A binder for this site on the von Hippel-Lindau disease tumor suppressor, from Elasmobranchii, had to meet a chemically mixed surface: aromatic side chains, exposed backbone groups and charges of both signs, spread over strands and loops. All structures and binding effects described here were computed, and none was tested by experiment.

Target sequence: MPEIGNPDGGAGVGRLRSHHSRQNSFVTFCNCTGRSVRPVWINYHGQPETYAEMAAQSGRKMNTFTGHPWMFRDAISDDRLLVNGHDVFVSPPGQVNEIGQPRYIIVKITIPVYTLKERCLQVVRSLVKREDYRNLEIVRSLCDELEDHPQVLKDLQRLQQLAEQEEKSQNLE

Starting minibinder, 67 residues: QSALESLLEYEKIWKEEGGKDTPVKSKKAKKVAASAANTGDEDMYAGQTRKEVEQQLKHQLENELAQ

In silico complex, binder last:
């Protein structure tokens, strides 16, 4: 599975990435969760770059660029969060008022509806250190799931693969 | 008093003032936004920490270099 997304010659540039833009985008990221949030910018090489975490229930102005993608994660657990109800936010063209001042749009970060199993795994991970998972008297498959922590890089690689597959389907038409 | 209550009040005001194309300029909305900041000497629409300023500058520079 991982080697499908990485052709010969090293890591390729994913389709989901930032491009140079002369057009500014003005956003206010609003953390509408009880979690500390880690903003993640997808750079010019399709790789994640971490920005300063946001405290629970806080907001942050950001001057970014049209077309630049952003993801948001729990700063402690790397659990998946939503941005305007989606996995990825792509910054829209910025607007200014009649005297040239930026108009910042509201971008909401929220908690997805986790399955019960996912939520239980999150709770166990918060209470038990990784090296101690094998000491829990539970089946091996659950220990394996506990060890398979959320990682933004894994989720981004999956999103890159989906984008690549969608492009190939459109080109075959 | 929670930051969530402040953000929800800000969102309500923003929607009442036309949301999409009209800036939120009310004094009440600015007060609510300021109260949502998580530190005493910072707010979510004005002041930034040193780290935030450095990352904003880096973001701008990287776009210039990406040409």
């Amino acid at each position: 599975m991982p080697e499908i997304g990485n052709p010969d010659g090293g890591a390729g540039v994913g389709r989901l990435r930032s491009h140079h833009s002369r057009q500014n985008s003005f956003v206010t990221f609003c953390n509408c969760t009880g979690r500390s949030v880690r903003p993640v910018w997808i750079n010019y090489h399709g790789q994640p770059e971490t920005y300063a975490e946001m405290a629970a229930q806080s907001g942050r102005k950001m001057n970014t660029f049209t077309g630049h993608p952003w993801m948001f994660r729990d700063a402690i657990s790397d659990d998946r969060l939503l941005v305007n109800g989606h996995d990825v936010f792509v910054s829209p063209p910025g607007q200014v008022n009649e005297i040239g001042q930026p108009r910042y749009i509201i971008v909401k970060i929220t908690i997805p509806v986790y399955t019960l199993k996912e939520r239980c795994l999150q709770v166990v991970r918060s209470l038990v250190k990784r090296e101690d998972y094998r000491n829990l008297e539970i089946v091996r498959s659950l220990c394996d799931e506990l060890e398979d922590h959320p990682q933004v890089l894994k989720d981004l690689q999956r999103l890159q693969q989906l984008a690549e597959q969608e492009e190939k389907s459109q080109n075959l038409e | 008093q929670s930051a969530l209550e402040s953000l929800l009040e800000y969102e309500k005001i923003w929607k009442e003032e036309g949301g999409k194309d009209t800036p939120v300029k009310s004094k009440k909305a600015k007060k609510v936004a300021a109260s949502a900041a998580n530190t005493g000497d910072e707010d979510m629409y004005a002041g930034q920490t040193r780290k935030e300023v450095e990352q904003q500058l880096k973001h701008q520079l990287e776009n210039e270099l990406a040409q």

The starting design met the target mainly through its third helix. Each step made one swap in the reference, meaning the best design so far, and a swap was carried forward only if it improved on that design.

Step 1, p.Glu52Arg, left the design less likely to bind, by the model. Binder Glu52, on the third helix, had rested against target Arg60 and formed a salt bridge with it. The variant could not be placed reliably on the target. Reversing the charge presumably turned an attraction into a repulsion.

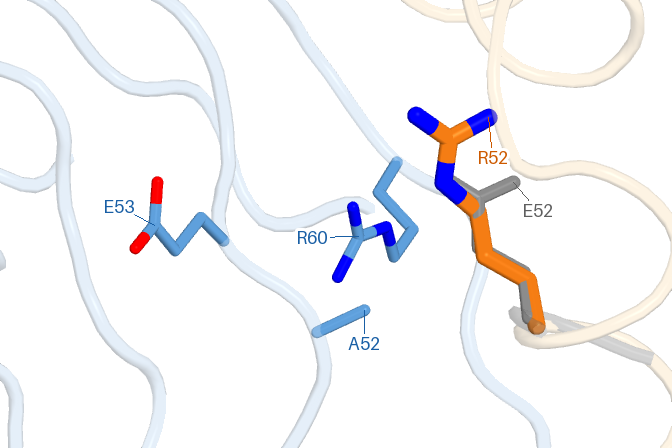
The p.Glu52Arg swap, with the old side chain in gray, the new one in orange, and target Ala52, Glu53 and Arg60 in blue. Each close-up shows one of several predicted models, with close polar atoms joined by dashes; the text follows the consensus of the predictions, so the two can differ.

In step 2, p.Gln56Asn was expected to hurt. From the third helix, binder Gln56 had touched target Met62 and Asn63 and hydrogen-bonded to the backbone of the latter. Asparagine kept the amide but was a methylene shorter, so it may have fallen short of that backbone. The variant's pose was too uncertain to confirm this.

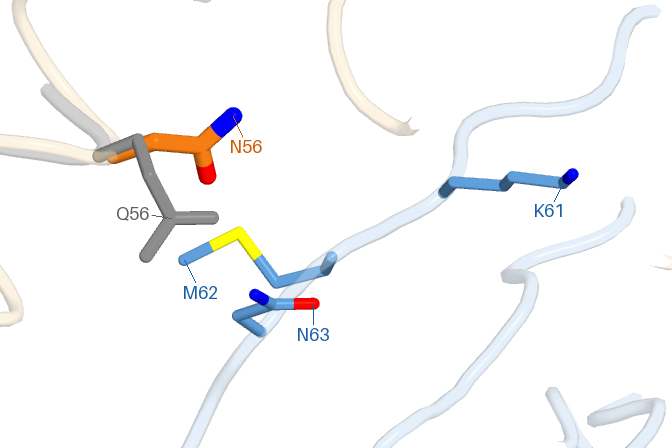
The p.Gln56Asn swap beside target Lys61, Met62 and Asn63.

Step 3 introduced p.Gln60Val, and the predicted chance of binding fell. Binder Gln60, a helical turn further on, had lain against target Phe65 and hydrogen-bonded to the backbone of target Asn63. No dependable pose emerged with valine. Short, branched and less suited to a helix, it was plausibly a poor substitute for glutamine's long polar side chain.

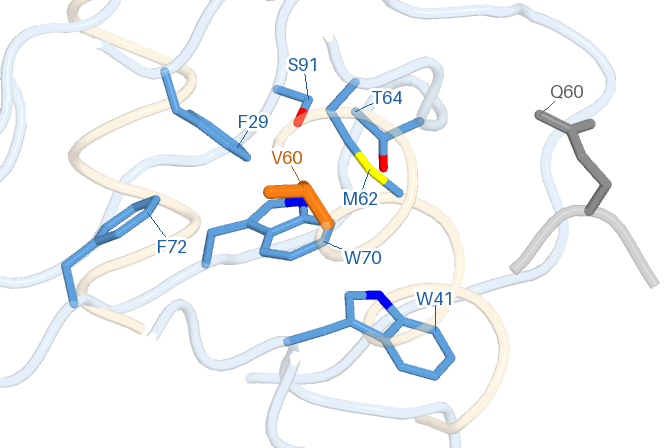
The p.Gln60Val variant laid onto the reference pose, with target residues including Trp41, Met62, Thr64 and Trp70.

With p.Asn63Met in step 4, the model judged binding less likely. Binder Asn63, late in the third helix, had hydrogen-bonded through its backbone to target His20 and Tyr44. Its side chain had bonded to target Tyr44 and the Ser21 backbone while touching Phe65. Methionine gave no trustworthy placement, probably because it lacked the amide that served this polar network.

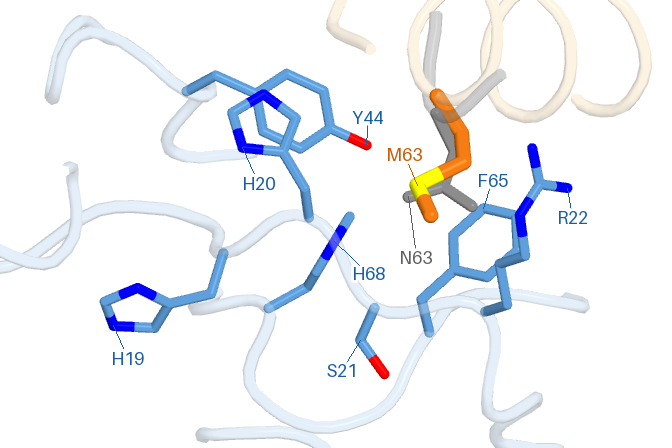
The p.Asn63Met swap among target His20, Ser21, Tyr44 and Phe65.

Step 5, p.Glu52Tyr, was predicted to hurt. Tyrosine could in principle have stacked against target Arg60, but it could not replace the salt bridge, and the complex was left unresolved. Taken with the arginine result, this suggested that the negative charge at binder position 52 mattered.

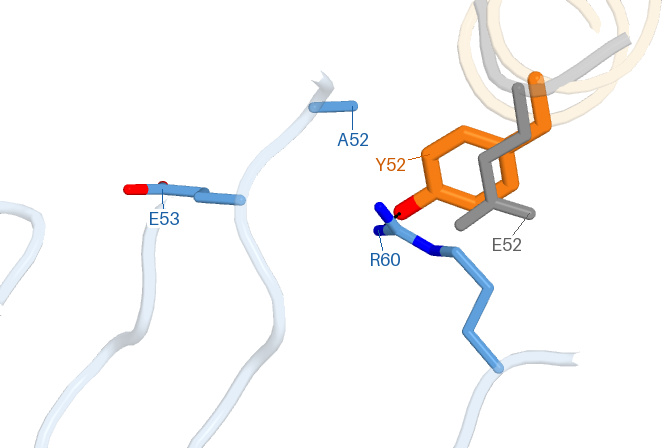
The p.Glu52Tyr swap near target Ala52, Glu53 and Arg60.

In step 6, p.Glu62Lys made the design more likely to bind, by the model. Binder Glu62, on the third helix, had leaned on target Trp41 with its carboxylate close to target Glu49. Lysine kept the tryptophan contact and formed a salt bridge with that glutamate, the likely source of the gain.

The pose also shifted. Binder Met44 reached target Asn63, while binder Lys51 left target Ala52, binder Gln55 lost its hydrogen bond to the target Thr50 backbone, and binder Lys58 gave up its own salt bridge to target Glu49. Since one bridge replaced another, relief of repulsion may have counted most. This design became the reference.

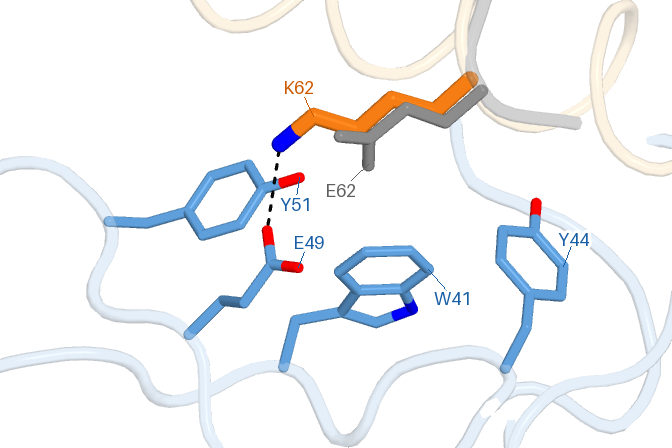
The p.Glu62Lys swap with target Trp41, Tyr44, Glu49 and Tyr51.

Step 7 brought p.Gln60Phe, which was expected to hurt badly. In this reference, binder Gln60 simply lay against target Phe65. Pairing aromatic rings can be favorable, yet the variant had no well-defined pose. Phenylalanine and valine both lacked glutamine's slim, flexible shape and polar tip, either of which might have mattered.

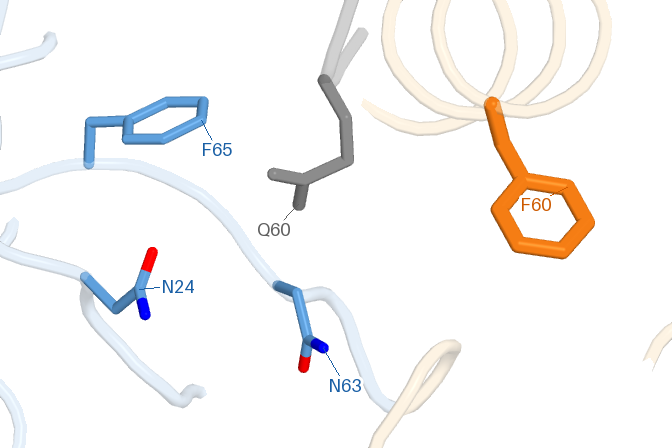
The p.Gln60Phe variant overlaid on the reference pose, with target Asn24, Asn63 and Phe65.

After p.Met44Tyr in step 8, binding was far less likely, by the model. Binder Met44, in the loop before the third helix, had nestled against target Lys61, Asn63 and Tyr104. The variant's placement was uncertain, but a rigid ring may have been unable to follow a surface that flexible methionine could fit.

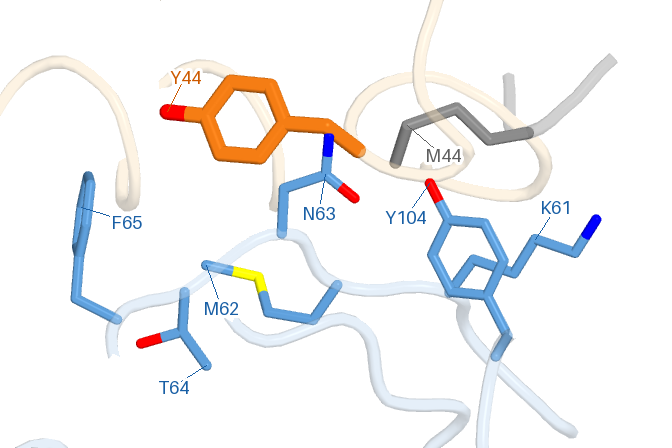
The p.Met44Tyr variant laid onto the reference pose, near target Lys61, Asn63 and Tyr104.

For step 9, p.His59Arg, the predicted harm was large. Binder His59 had sat at the center of the helix's contact face, surrounded by target Trp41, Tyr51, Met62, Thr64, Phe65 and Trp70, with hydrogen bonds to Tyr51 and Thr64. No convincing complex formed with arginine. A compact ring could satisfy polar groups within this largely aromatic pocket, whereas a long, charged side chain was probably hard to bury.

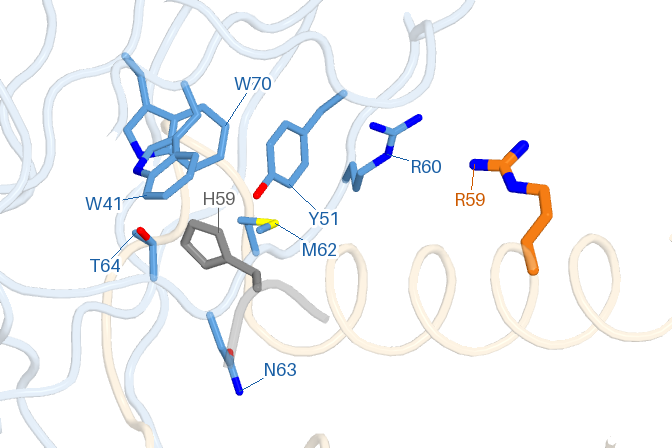
The p.His59Arg variant overlaid on the reference pose, among target Trp41, Tyr51, Met62, Thr64 and Trp70.

Step 10, p.Asn63Asp, sharply lowered the modeled likelihood of binding. Aspartate retained the side-chain hydrogen bond to target Tyr44 and the contact with target Phe65. However, the bond to the target Ser21 backbone disappeared, as did those from the binder backbone to target His20 and Tyr44. Neither aspartate nor methionine could donate a side-chain hydrogen bond, which pointed to asparagine's donor group as the missing feature.

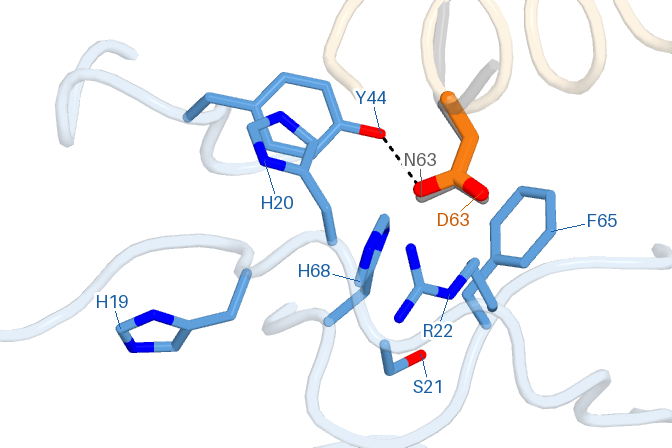
The p.Asn63Asp swap among target His20, Ser21, Tyr44 and Phe65.

In step 11, p.Gln67Val was expected to hurt greatly. Gln67, the binder's C-terminal residue, had both touched and hydrogen-bonded to target His20. Valine offered less reach and no polar side-chain group, which may have loosened this end of the interface, although the model settled on no reliable arrangement.

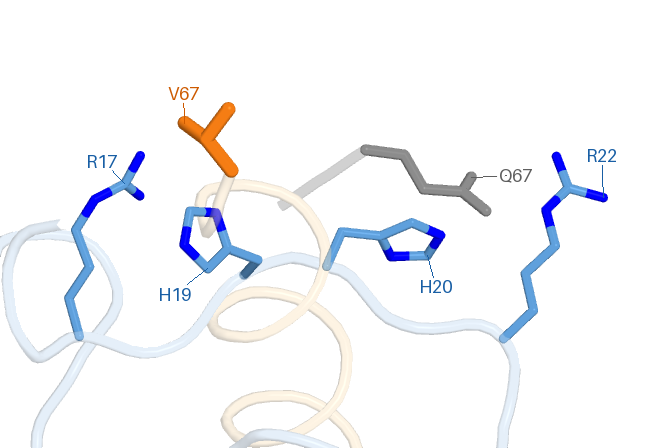
The p.Gln67Val variant laid onto the reference pose, with target Arg17, His19, His20 and Arg22.

The model rated p.Gln56Trp, in step 12, much less likely to bind. Binder Gln56 had still been lying along target Met62 and Asn63 and bonding to the latter's backbone. The tryptophan variant could not be positioned with confidence. With both a shorter amide and a bulky ring disfavored, the site appeared to need a narrow polar side chain of glutamine's length.

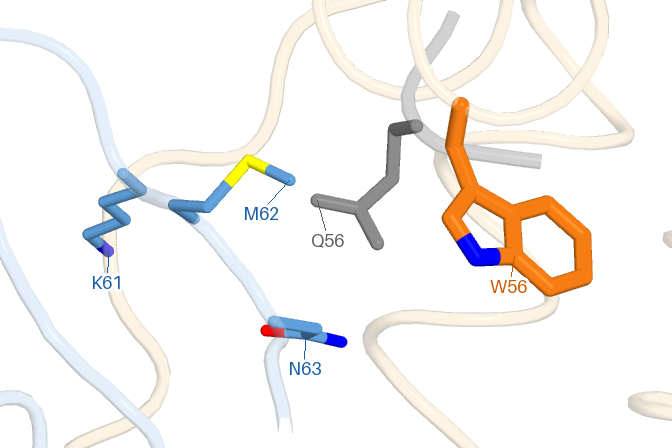
The p.Gln56Trp variant overlaid on the reference pose, beside target Lys61, Met62 and Asn63.

Step 13, p.Lys30Leu, was expected to help. Position 30 lay in the binder's second helix, and neither residue kept a consistent contact with the target, so the contacts did not explain the gain. Leucine may have steadied the binder's own fold. The swap joined p.Glu62Lys in the reference.

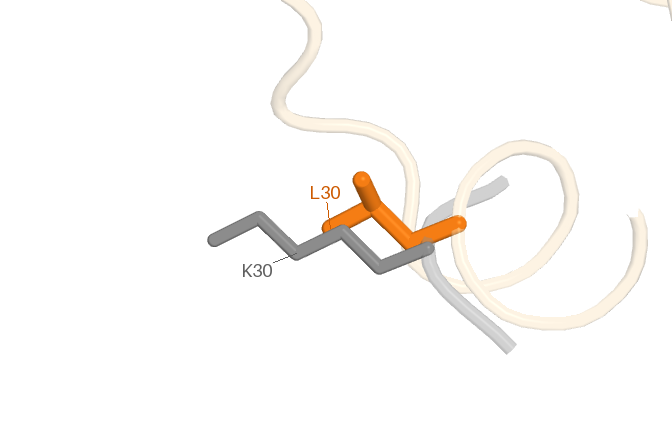
The p.Lys30Leu swap, with no target residue near enough to draw.

Step 14 applied p.Gln60Phe to the updated reference, and predicted binding became far less likely. Binder Gln60 had still rested on target Phe65, and the phenylalanine variant again lacked a credible pose. Whatever binder Leu30 contributed, it did not make the ring acceptable here.

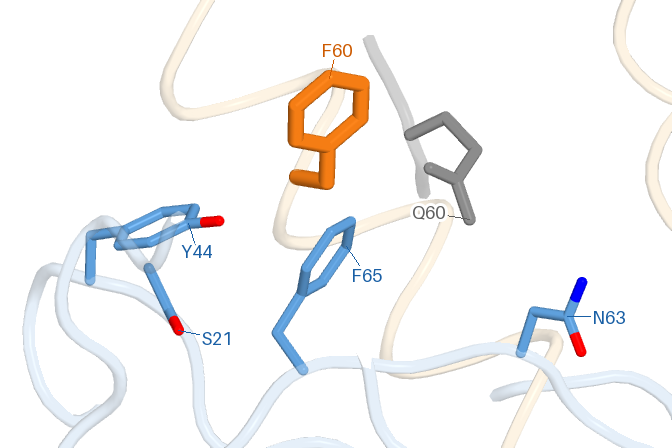
The p.Gln60Phe variant laid onto the reference pose, with target Ser21, Tyr44, Asn63 and Phe65.

With p.Arg50Trp in step 15, the design was far more likely to bind, by the model. Neither side chain at this position, early in the third helix, engaged the target steadily. Elsewhere, binder Gln48 gained a contact with target Arg60, and binder Met44 lost its contact with target Asn63. Tryptophan might have helped organize the neighboring loop, but these small changes did not clearly account for so large a gain. The swap was carried forward.

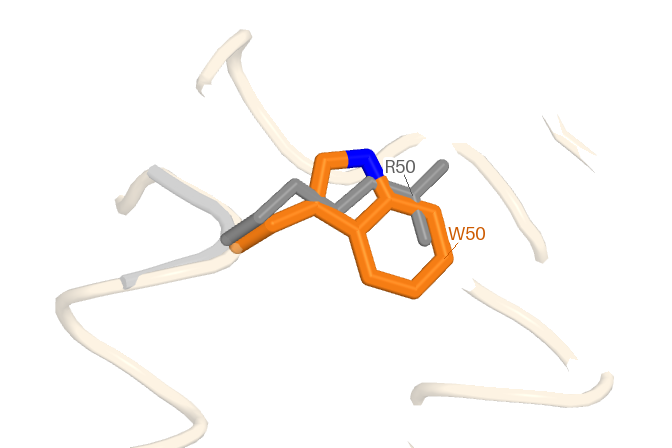
The p.Arg50Trp swap, with no target residue within drawing range.

Step 16, p.Met44Trp, was expected to hurt severely. Binder Met44 had fitted against target Lys61, Met62 and Tyr104, whereas tryptophan only grazed target Lys61, Asn63 and Tyr104. Binder Gln48 also left target Arg60. Binder Gln55 and Gln56 gained packing against target Ala52 and Asn63, respectively, but lost hydrogen bonds to the target backbone at Thr50 and Lys61. As with tyrosine, an aromatic ring seemed to fit poorly, here disturbing nearby contacts too.

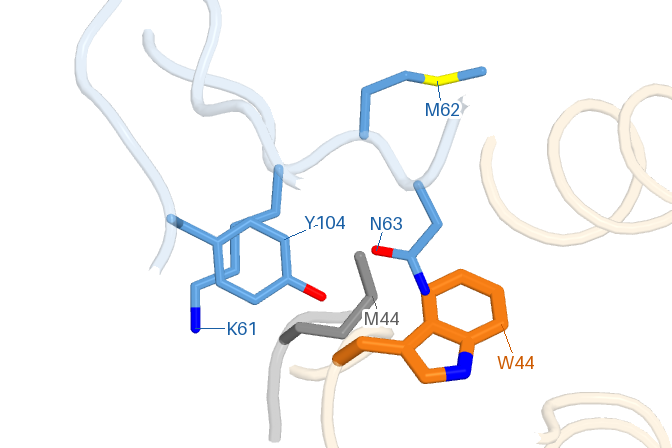
The p.Met44Trp swap near target Lys61, Met62, Asn63 and Tyr104.

The best design was p.Lys30Leu + p.Arg50Trp + p.Glu62Lys. By the model, it was far more likely to bind than the start, and its interface was predicted with confidence.

Final sequence: QSALESLLEYEKIWKEEGGKDTPVKSKKALKVAASAANTGDEDMYAGQTWKEVEQQLKHQLKNELAQ

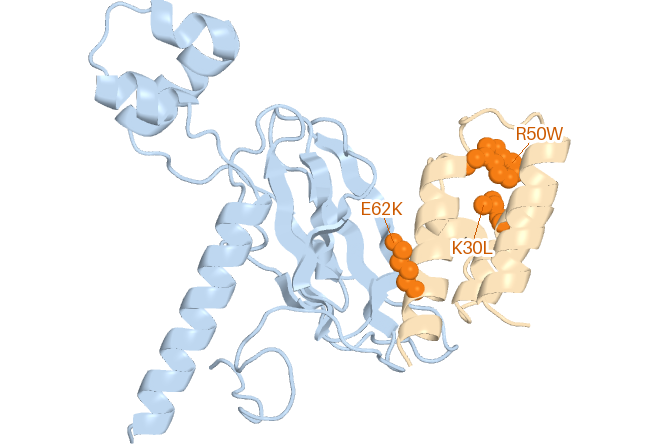
The whole final complex, with the target in pale blue, the binder in pale orange and side chains that differ from the start as orange spheres.

The predictions favored a helix that matched the target's charges, with binder Glu52 opposite target Arg60 and binder Lys62 opposite target Glu49. Compact binder His59 suited the aromatic pocket. The binder's amides carried much of the rest: Gln55, Gln56 and Asn63 bonded to target backbone, Gln60 covered target Phe65, and Gln67 met target His20. In the binder's loop, flexible Met44 was preferred to aromatic rings, while away from direct contact the hydrophobic Leu30 and Trp50 were favored for uncertain reasons.

On the binder, the predictions argued against removing the acid at position 52, keeping one at 62, putting arginine at 59, or replacing the amides at 56, 60, 63 and 67 with hydrophobic side chains. Even close relatives, asparagine at 56 and aspartate at 63, were expected to hurt, suggesting that this target demanded both a particular reach and a particular hydrogen-bonding pattern.